Reading an antibody interface with CcdB, mutant by mutant

The target is the toxin CcdB from Desulfuromonadia: MAQFDVYENADPESRTVIPFLLDVQHDLHQKLATRTVIPLVPIFSTDMEIKKLCPRFKVMGQDVAMSTPEMAGYPVCDLGIKVMSLTEDRTEILGAIDFLLSGF

The starting binder is this antibody Fv: VH: QVQLQESGAEVMKPGASVKISCKATGYIFTNSAMEWVKQRPGHGLEWIGEINLNNGKIYYNEKFKGKATFTADTSSNTAYMQLSSLTSEDSAVYYCARRHGPMDYWGQGTTLTVSS VL: DIELTQSPATLSVTPGDSVSLSCRASQSILFSLHWYQQKSHESPRLLIKYAKVLESGIPSRFSGSGSGTDFTLSINSVETEDFGMYFCQQHGGVQLTFGGGTKLEIK

Structure prediction before any mutation:
């Protein structure tokens, strides 16, 4: 469990819309019972007009968008299986979060 | 090298119980899920259930609730499936498989014969 | 449960032919579909993950396509080692399911 890990969404009802969850919580905060996550959704299932706010990545060969405004706390005990890490995309991910929160 | 080694073939009588083991090597055992799959000769693959070794959650196929029980021993990197109240319908090959997204590594299979 | 229907049940082909195997889901599973090969007396082997991604070590003559409900496994120029069973599997729901399989056999 590390920052920028990508998990399968383990909830079968929301999995049909939100296939993956991106962990954005810094590793210094690993003791918490929750992780801060952002849904990774298929690009055709959302109105993603601002690419800086909702950047796109490939996860397991599929094009997904980071639904940054849907950032939420998620119980650690409910996290699915880790499928990959987006550590190499940290600058774009952090830039989207900064844009959401501060407008830059 | 990821490897899943299952326990050997079993011949059982109806009504008995059997415990099949799946020993994992070559990866961090708690970073994945373990799946159990049934295959009868000449038939397809049937999912029995999953144990998520990261968080301990277990999901059973509804058809196997009460039939199959999953456990794991993280100190020996071994997953177990117990089948109870055996009938001839339980005669099959049983696979364990690691799930990391897909089922990317499979055990060699354990043949169970239940003879009346 | 999400039902997977594979067709055809059997394909009889000559080595060198190109083939397509179909898998249809009873409801959308987005791209959460995987393909496995099983040769006689062997464990299944992962070929394609997430509909389109070739597993490491699998020959490039295999490819996958589709999303939602309709998925295809393609084999360009079948080789003798490719004969056997092919299964699709989904994890869009809590209940994982396999298709009934397609047997690829020599004509």
């Amino acid at each position: 469990m590390a920052q920028f890990d990508v998990y399968e969404n383990a909830d079968p009802e929301s999995r049909t819309v939100i296939p993956f969850l991106l962990d954005v919580q810094h590793d210094l905060h690993q003791k918490l019972a929750t992780r801060t996550v952002i849904p990774l959704v298929p690009i055709f299932s959302t109105d993603m007009e601002i690419k800086k706010l909702c950047p796109r990545f490939k996860v397991m060969g599929q094009d997904v968008a980071m639904s940054t405004p849907e950032m939420a706390g998620y119980p650690v005990c409910d996290l699915g299986i880790k499928v990959m890490s987006l550590t190499e995309d940290r600058t774009e991910i952090l830039g989207a979060i900064d844009f959401l929160l501060s407008g830059f | 090298q990821v490897q899943l080694q299952e326990s050997g073939a079993e011949v059982m009588k109806p009504g008995a119980s059997v415990k099949i083991s799946c020993k994992a090597t070559g990866y961090i055992f708690t970073n994945s899920a373990m799946e159990w799959v049934k295959q009868r000769p000449g038939h397809g693959l049937e999912w029995i259930g999953e144990i998520n070794l990261n968080n301990g959650k277990i999901y059973y196929n509804e058809k196997f609730k009460g039939k199959a029980t999953f456990t794991a021993d993280t100190s020996s990197n071994t997953a177990y499936m117990q089948l109870s109240s055996l009938t001839s319908e339980d005669s099959a090959v049983y696979y364990c498989a690691r799930r990391h997204g897909p089922m990317d590594y499979w055990g060699q299979g354990t043949t169970l014969t239940v003879s009346s | 449960d999400i039902e997977l229907t594979q067709s055809p049940a059997t394909l009889s082909v000559t080595p060198g032919d190109s083939v397509s195997l179909s898998c249809r889901a009873s409801q959308s599973i987005l791209f959460s579909l995987h393909w496995y090969q099983q040769k006689s007396h062997e464990s299944p082997r992962l070929l394609i993950k997430y509909a389109k991604v070739l597993e490491s070590g699998i020959p490039s003559r295999f490819s996958g396509s589709g999303s939602g409900t309709d998925f295809t496994l393609s084999i360009n120029s079948v080789e003798t080692e490719d004969f056997g069973m092919y299964f699709c599997q989904q994890h869009g729901g809590v209940q994982l399911t396999f298709g009934g399989g397609t047997k690829l056999e020599i004509k």

All structures and outcomes here are computed, with a predicted interface score standing in for experiment.

Problem: What does H:N52Y do in CDR-H2? (H: and L: mark the binder's heavy and light chains, unprefixed residues are the target's, and each chain is numbered sequentially.)

Solution: Predicted affinity is higher, and this mutant becomes the incumbent, the design to beat. H:Asn52 only grazes Leu79 and Ile81, whereas tyrosine rests against Ala10 and Ile81 and hydrogen-bonds to Arg15. L:Phe31 also reaches Pro42. The ring probably fills underused space beside Ile81.

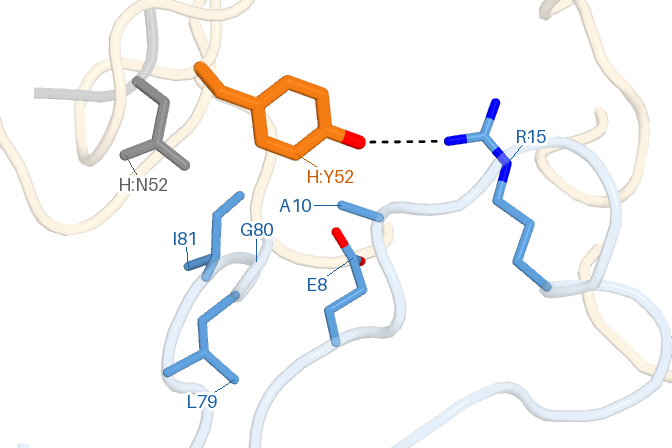
H:N52Y near Ala10, Arg15 and Ile81, with the old side chain gray, the new one orange and target residues blue. The close-ups each come from a single predicted structure, whose polar contacts are dashed; the discussion ignores those that don't recur across predictions.

Problem: How does L:G93I fare in CDR-L3?

Solution: It is a poorer predicted binder. Isoleucine meets Thr16 but loses the glycine's backbone hydrogen bond to Arg15. L:His91 also leaves Glu8 and bonds to Arg15 through backbone instead of side chain. The branched residue may distort the loop.

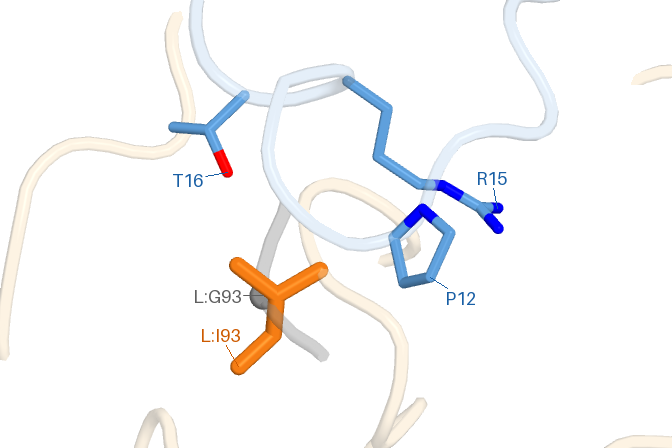
L:G93I near Pro12, Arg15 and Thr16.

Problem: What about L:G92Y, one position earlier?

Solution: Predicted affinity is far lower. L:Gly92 lies at the edge of contact with Arg15 and Thr16, and with tyrosine the complex cannot be modelled reliably. The loop may lack room for a ring or need glycine's flexibility.

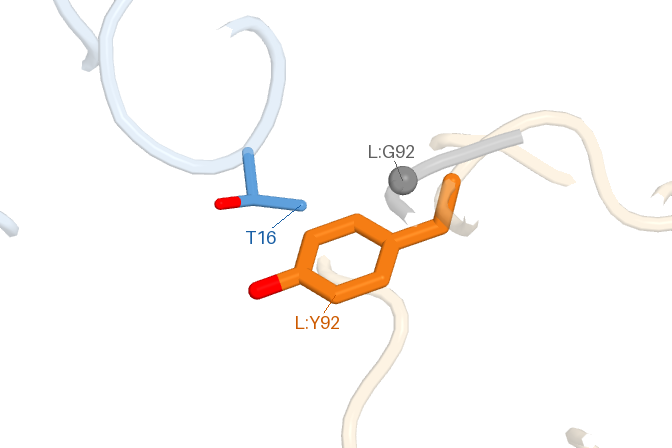
L:G92Y beside Thr16.

Problem: What happens with L:G92Q + L:G93L in the same loop?

Solution: The mutant is far inferior by the score. No dependable arrangement emerges, so new contacts cannot be read. Neither change can be blamed alone, but the result fits a preference for both glycines beside Arg15 and Thr16.

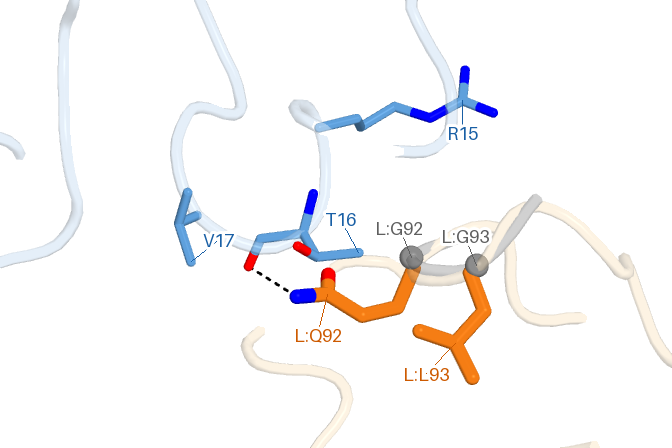
L:G92Q + L:G93L near Arg15, Thr16 and Val17.

Problem: How does CDR-H1 respond to H:S32W?

Solution: The result is a much poorer predicted binder. Serine just brushes Ile81, and tryptophan leaves the binder's placement uncertain. A light contact need not mean there is space for a bulky ring.

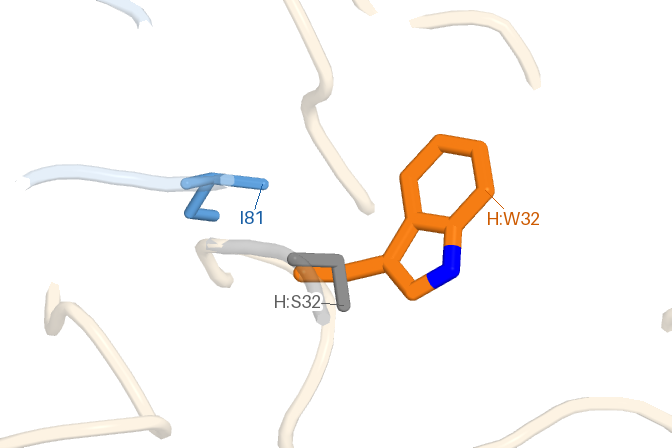
H:S32W beside Ile81.

Problem: What follows from H:H100I in CDR-H3?

Solution: The mutant is superior by the score and becomes the incumbent. Histidine lies against Ile81 and hydrogen-bonds to the Lys82 backbone. Isoleucine gives up that bond but keeps the packing, and H:Asn54 now meets Ile81 too. An aliphatic side chain seems to suit this nonpolar patch better than a polar ring.

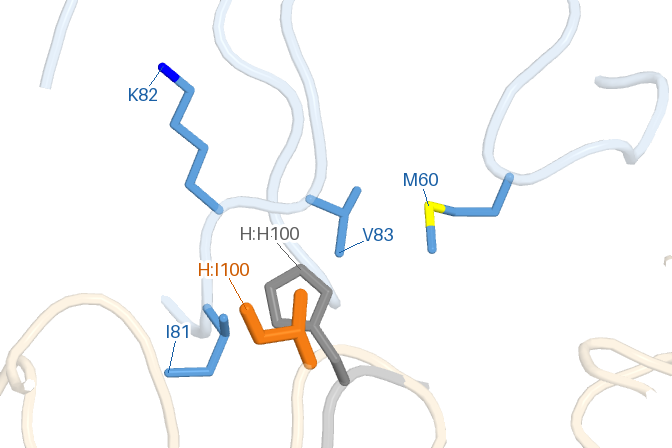
H:H100I near Ile81, Lys82 and Val83.

Problem: Does L:L96Y in CDR-L3 make a difference?

Solution: Predicted affinity is about the same, so the incumbent stays. Leucine hardly reaches Arg15, while tyrosine packs against it and adds a hydrogen bond. These extra contacts bring no evident benefit, and they do not reveal why.

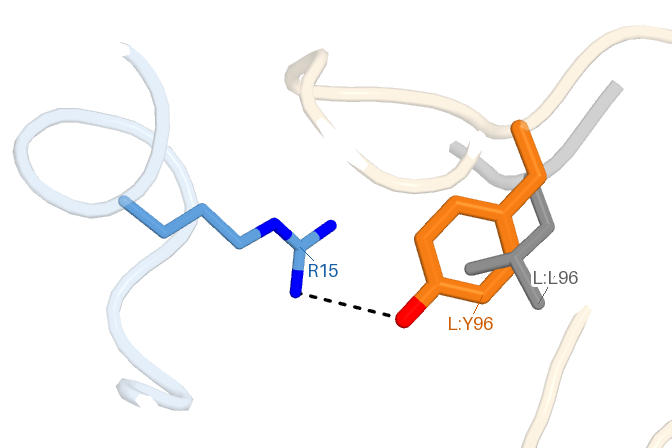
L:L96Y beside Arg15.

Problem: What does H:S32R do in CDR-H1?

Solution: Predicted affinity is much lower. Like serine, arginine only skims Ile81. Meanwhile H:Asn54 loses Ile81 and H:Arg99 comes close to the similarly positive Arg15, although L:His91 gains a backbone bond to Arg15. Since tryptophan also fares badly here, size is a plausible common cause.

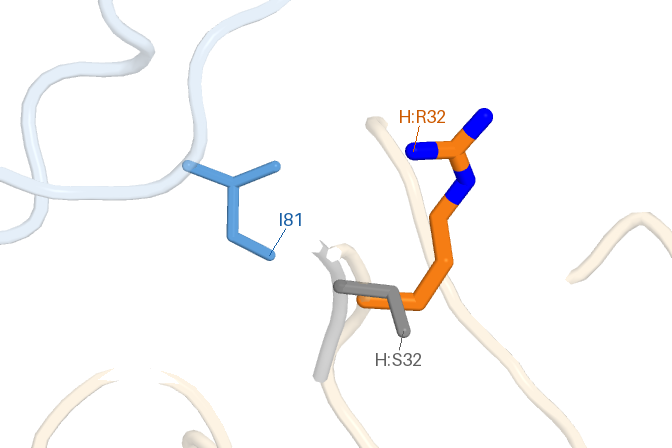
H:S32R beside Ile81.

Problem: What is the effect of L:V94G in CDR-L3?

Solution: This is a better predicted binder and the new incumbent. Valine leans on Pro12, whereas glycine forms a backbone-to-backbone hydrogen bond with it and a backbone bond to Arg15. L:Gly93 loses its bond to Arg15, but the backbones of L:His91 and L:Gly92 gain bonds to Arg15 and Thr16, respectively. Removing the side chain apparently lets the main chain settle against the target.

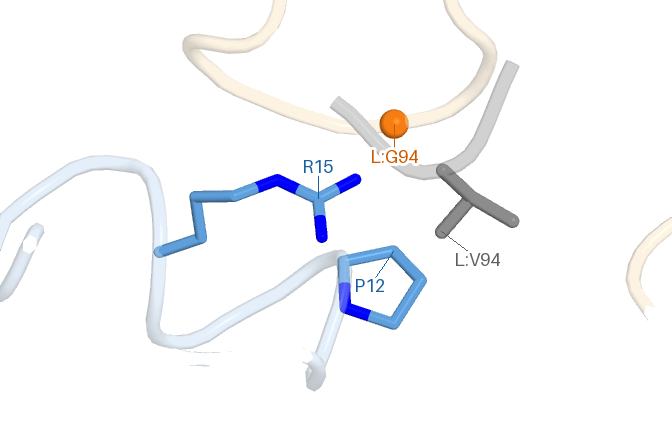
L:V94G near Pro12 and Arg15.

Problem: How does H:Y52L + L:K52T, spanning CDR-H2 and CDR-L2, compare?

Solution: Predicted affinity is higher, and both changes enter the incumbent. Leucine keeps the tyrosine's contact with Ile81 while dropping Ala10. Where lysine merely rests on Gln62, threonine's hydroxyl-bearing side chain makes a hydrogen bond. Their contributions cannot be separated, but an aromatic ring seems unnecessary at H:52.

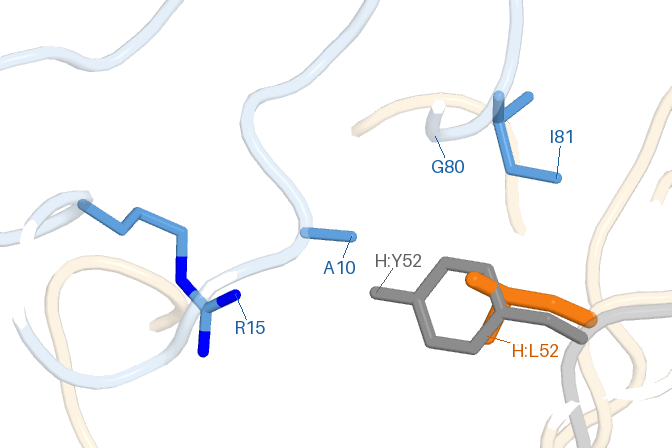
H:Y52L near Ala10, Gly80 and Ile81.

Problem: What comes of L:Y50I + L:T52H, both in CDR-L2?

Solution: By the score, the pair is inferior. Tyrosine covers Phe20 and Met60 and makes a backbone bond to Gln62, while isoleucine only packs against Gln62. Histidine loses threonine's bond and finds no stable partner. Other contacts shift too, including losses at Pro19, Pro42 and Cys77. Losing both bonds to Gln62 may matter, though neither change is isolated.

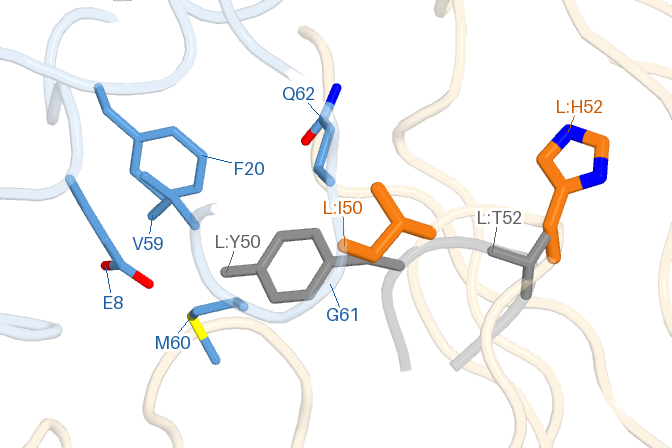
L:Y50I + L:T52H near Phe20, Met60 and Gln62.

Problem: How does H:G101H + L:F31I, in CDR-H3 and CDR-L1, turn out?

Solution: It is a far poorer predicted binder. Histidine trades glycine's backbone bond to Glu8 for contact with Met60. L:Phe31 spans Pro19, Phe20, Pro42, Phe44, Gln62 and Val64, of which the smaller isoleucine keeps only Gln62. H:Leu52 and H:Ile100 also lose their packing. Either change could contribute, as both hydrophobic patches are disrupted.

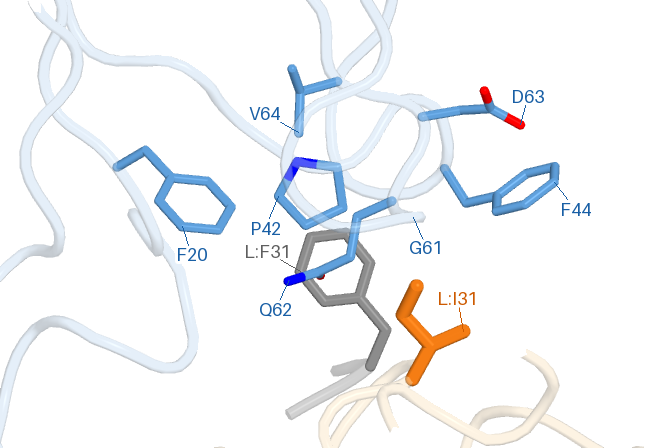
L:F31I near Phe20, Pro42, Phe44, Gln62 and Val64.

Problem: What does L:Y50L do alone in CDR-L2?

Solution: The score is essentially level, and the incumbent is retained. Leucine loses Phe20 but packs against Met60 and Gln62 and preserves the backbone bond to Gln62. L:His91 adds a bond to Arg15. The ring thus looks dispensable, perhaps provided the Met60 contact and backbone bond survive, as they do not in the mutant containing L:Ile50.

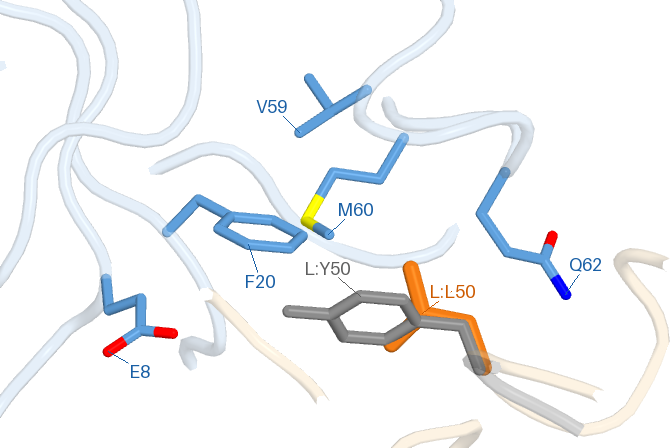
L:Y50L near Phe20, Met60 and Gln62.

Problem: Where does H:N54K + L:L30V, in CDR-H2 and CDR-L1, land?

Solution: Predicted affinity is lower. H:Asn54 bonds to the backbones of Leu79 and Gly80 and touches Ile81, but lysine holds no lasting contact. L:Leu30 reaches Val17, Pro19, Pro42 and Phe44, and the shorter valine only Pro42. Neighbors also lose Ile81 and Phe44. Lost polar fit and lost hydrophobic reach are both plausible causes.

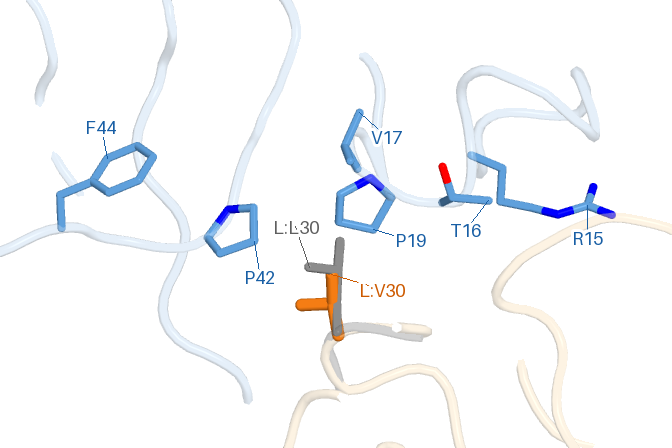
L:L30V near Val17, Pro19, Pro42 and Phe44.

Problem: What happens with H:G101D in CDR-H3?

Solution: This mutant is inferior by the score. Aspartate touches Met60 but forfeits the backbone bond to Glu8, and H:Ile100 comes away from Ile81 and Val83. Repulsion from Glu8 is possible, but the histidine mutant shows the same losses, suggesting that a side chain here displaces the loop.

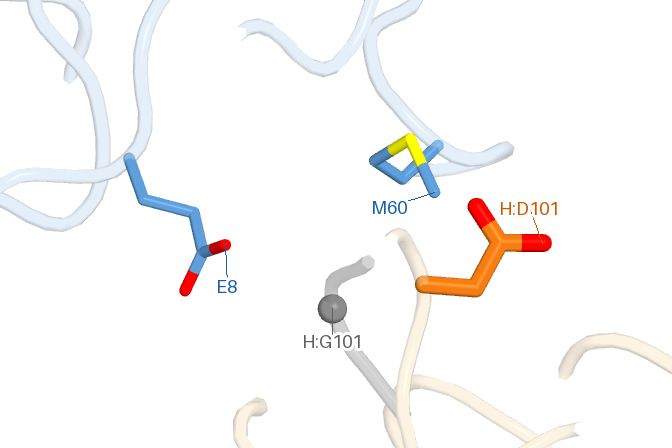
H:G101D near Glu8 and Met60.

Problem: How does H:I100F + L:G94Y fare across the two CDR3 loops?

Solution: It yields a poorer predicted binder. Phenylalanine keeps Ile81 and Val83 and adds Met60, yet H:Ala33 and H:Leu52 lose Ile81. Tyrosine replaces glycine's backbone bond to Pro12 with packing, much as valine packed there. It keeps the bond to Arg15, while another such bond moves from L:His91 to L:Gly93. Either ring may crowd its neighbors.

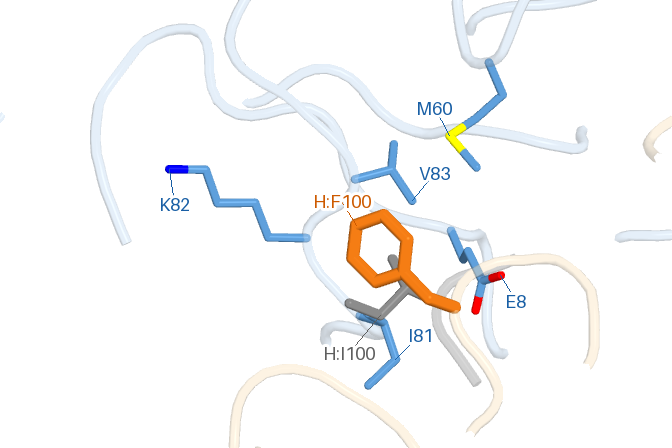
H:I100F near Met60, Ile81 and Val83.

The best design carries H:N52L + H:H100I + L:K52T + L:V94G. It is far superior to the start by the score, and its interface is predicted with confidence.

Its sequence is: VH: QVQLQESGAEVMKPGASVKISCKATGYIFTNSAMEWVKQRPGHGLEWIGEILLNNGKIYYNEKFKGKATFTADTSSNTAYMQLSSLTSEDSAVYYCARRIGPMDYWGQGTTLTVSS VL: DIELTQSPATLSVTPGDSVSLSCRASQSILFSLHWYQQKSHESPRLLIKYATVLESGIPSRFSGSGSGTDFTLSINSVETEDFGMYFCQQHGGGQLTFGGGTKLEIK

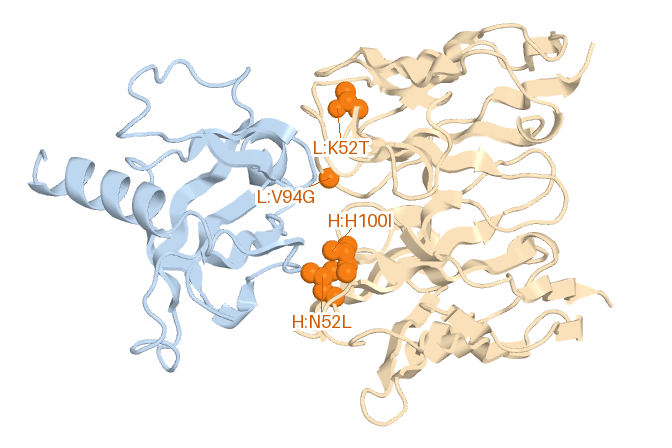
The final complex, with the target pale blue, the binder pale orange and side chains that differ from the start as orange spheres.

The predictions favor a binder that covers two hydrophobic patches. Around Ile81 and Val83, they favor aliphatic side chains at H:52 and H:100. Over Pro19, Phe20, Pro42 and Phe44, they favor keeping L:Leu30 and L:Phe31, although each was replaced only alongside another change. Near Met60, L:50 accepts tyrosine or leucine.

Polar contacts frame these patches. H:Asn54 and H:Asn55 bond to the target backbone at Cys77, Leu79 and Gly80, and L:Thr52 bonds to Gln62. The salt bridges from H:Lys57 to Asp78 and H:Arg99 to Glu8 are present in both the starting and final designs, but are never tested directly.

Elsewhere, the predictions favor small residues: glycines at L:92 to L:94, so that the backbone can meet Pro12, Arg15 and Thr16, glycine at H:101 beside Glu8, and serine at H:32. They argue against adding bulk at these positions, and against any new contact that costs the surrounding packing or backbone hydrogen bonds.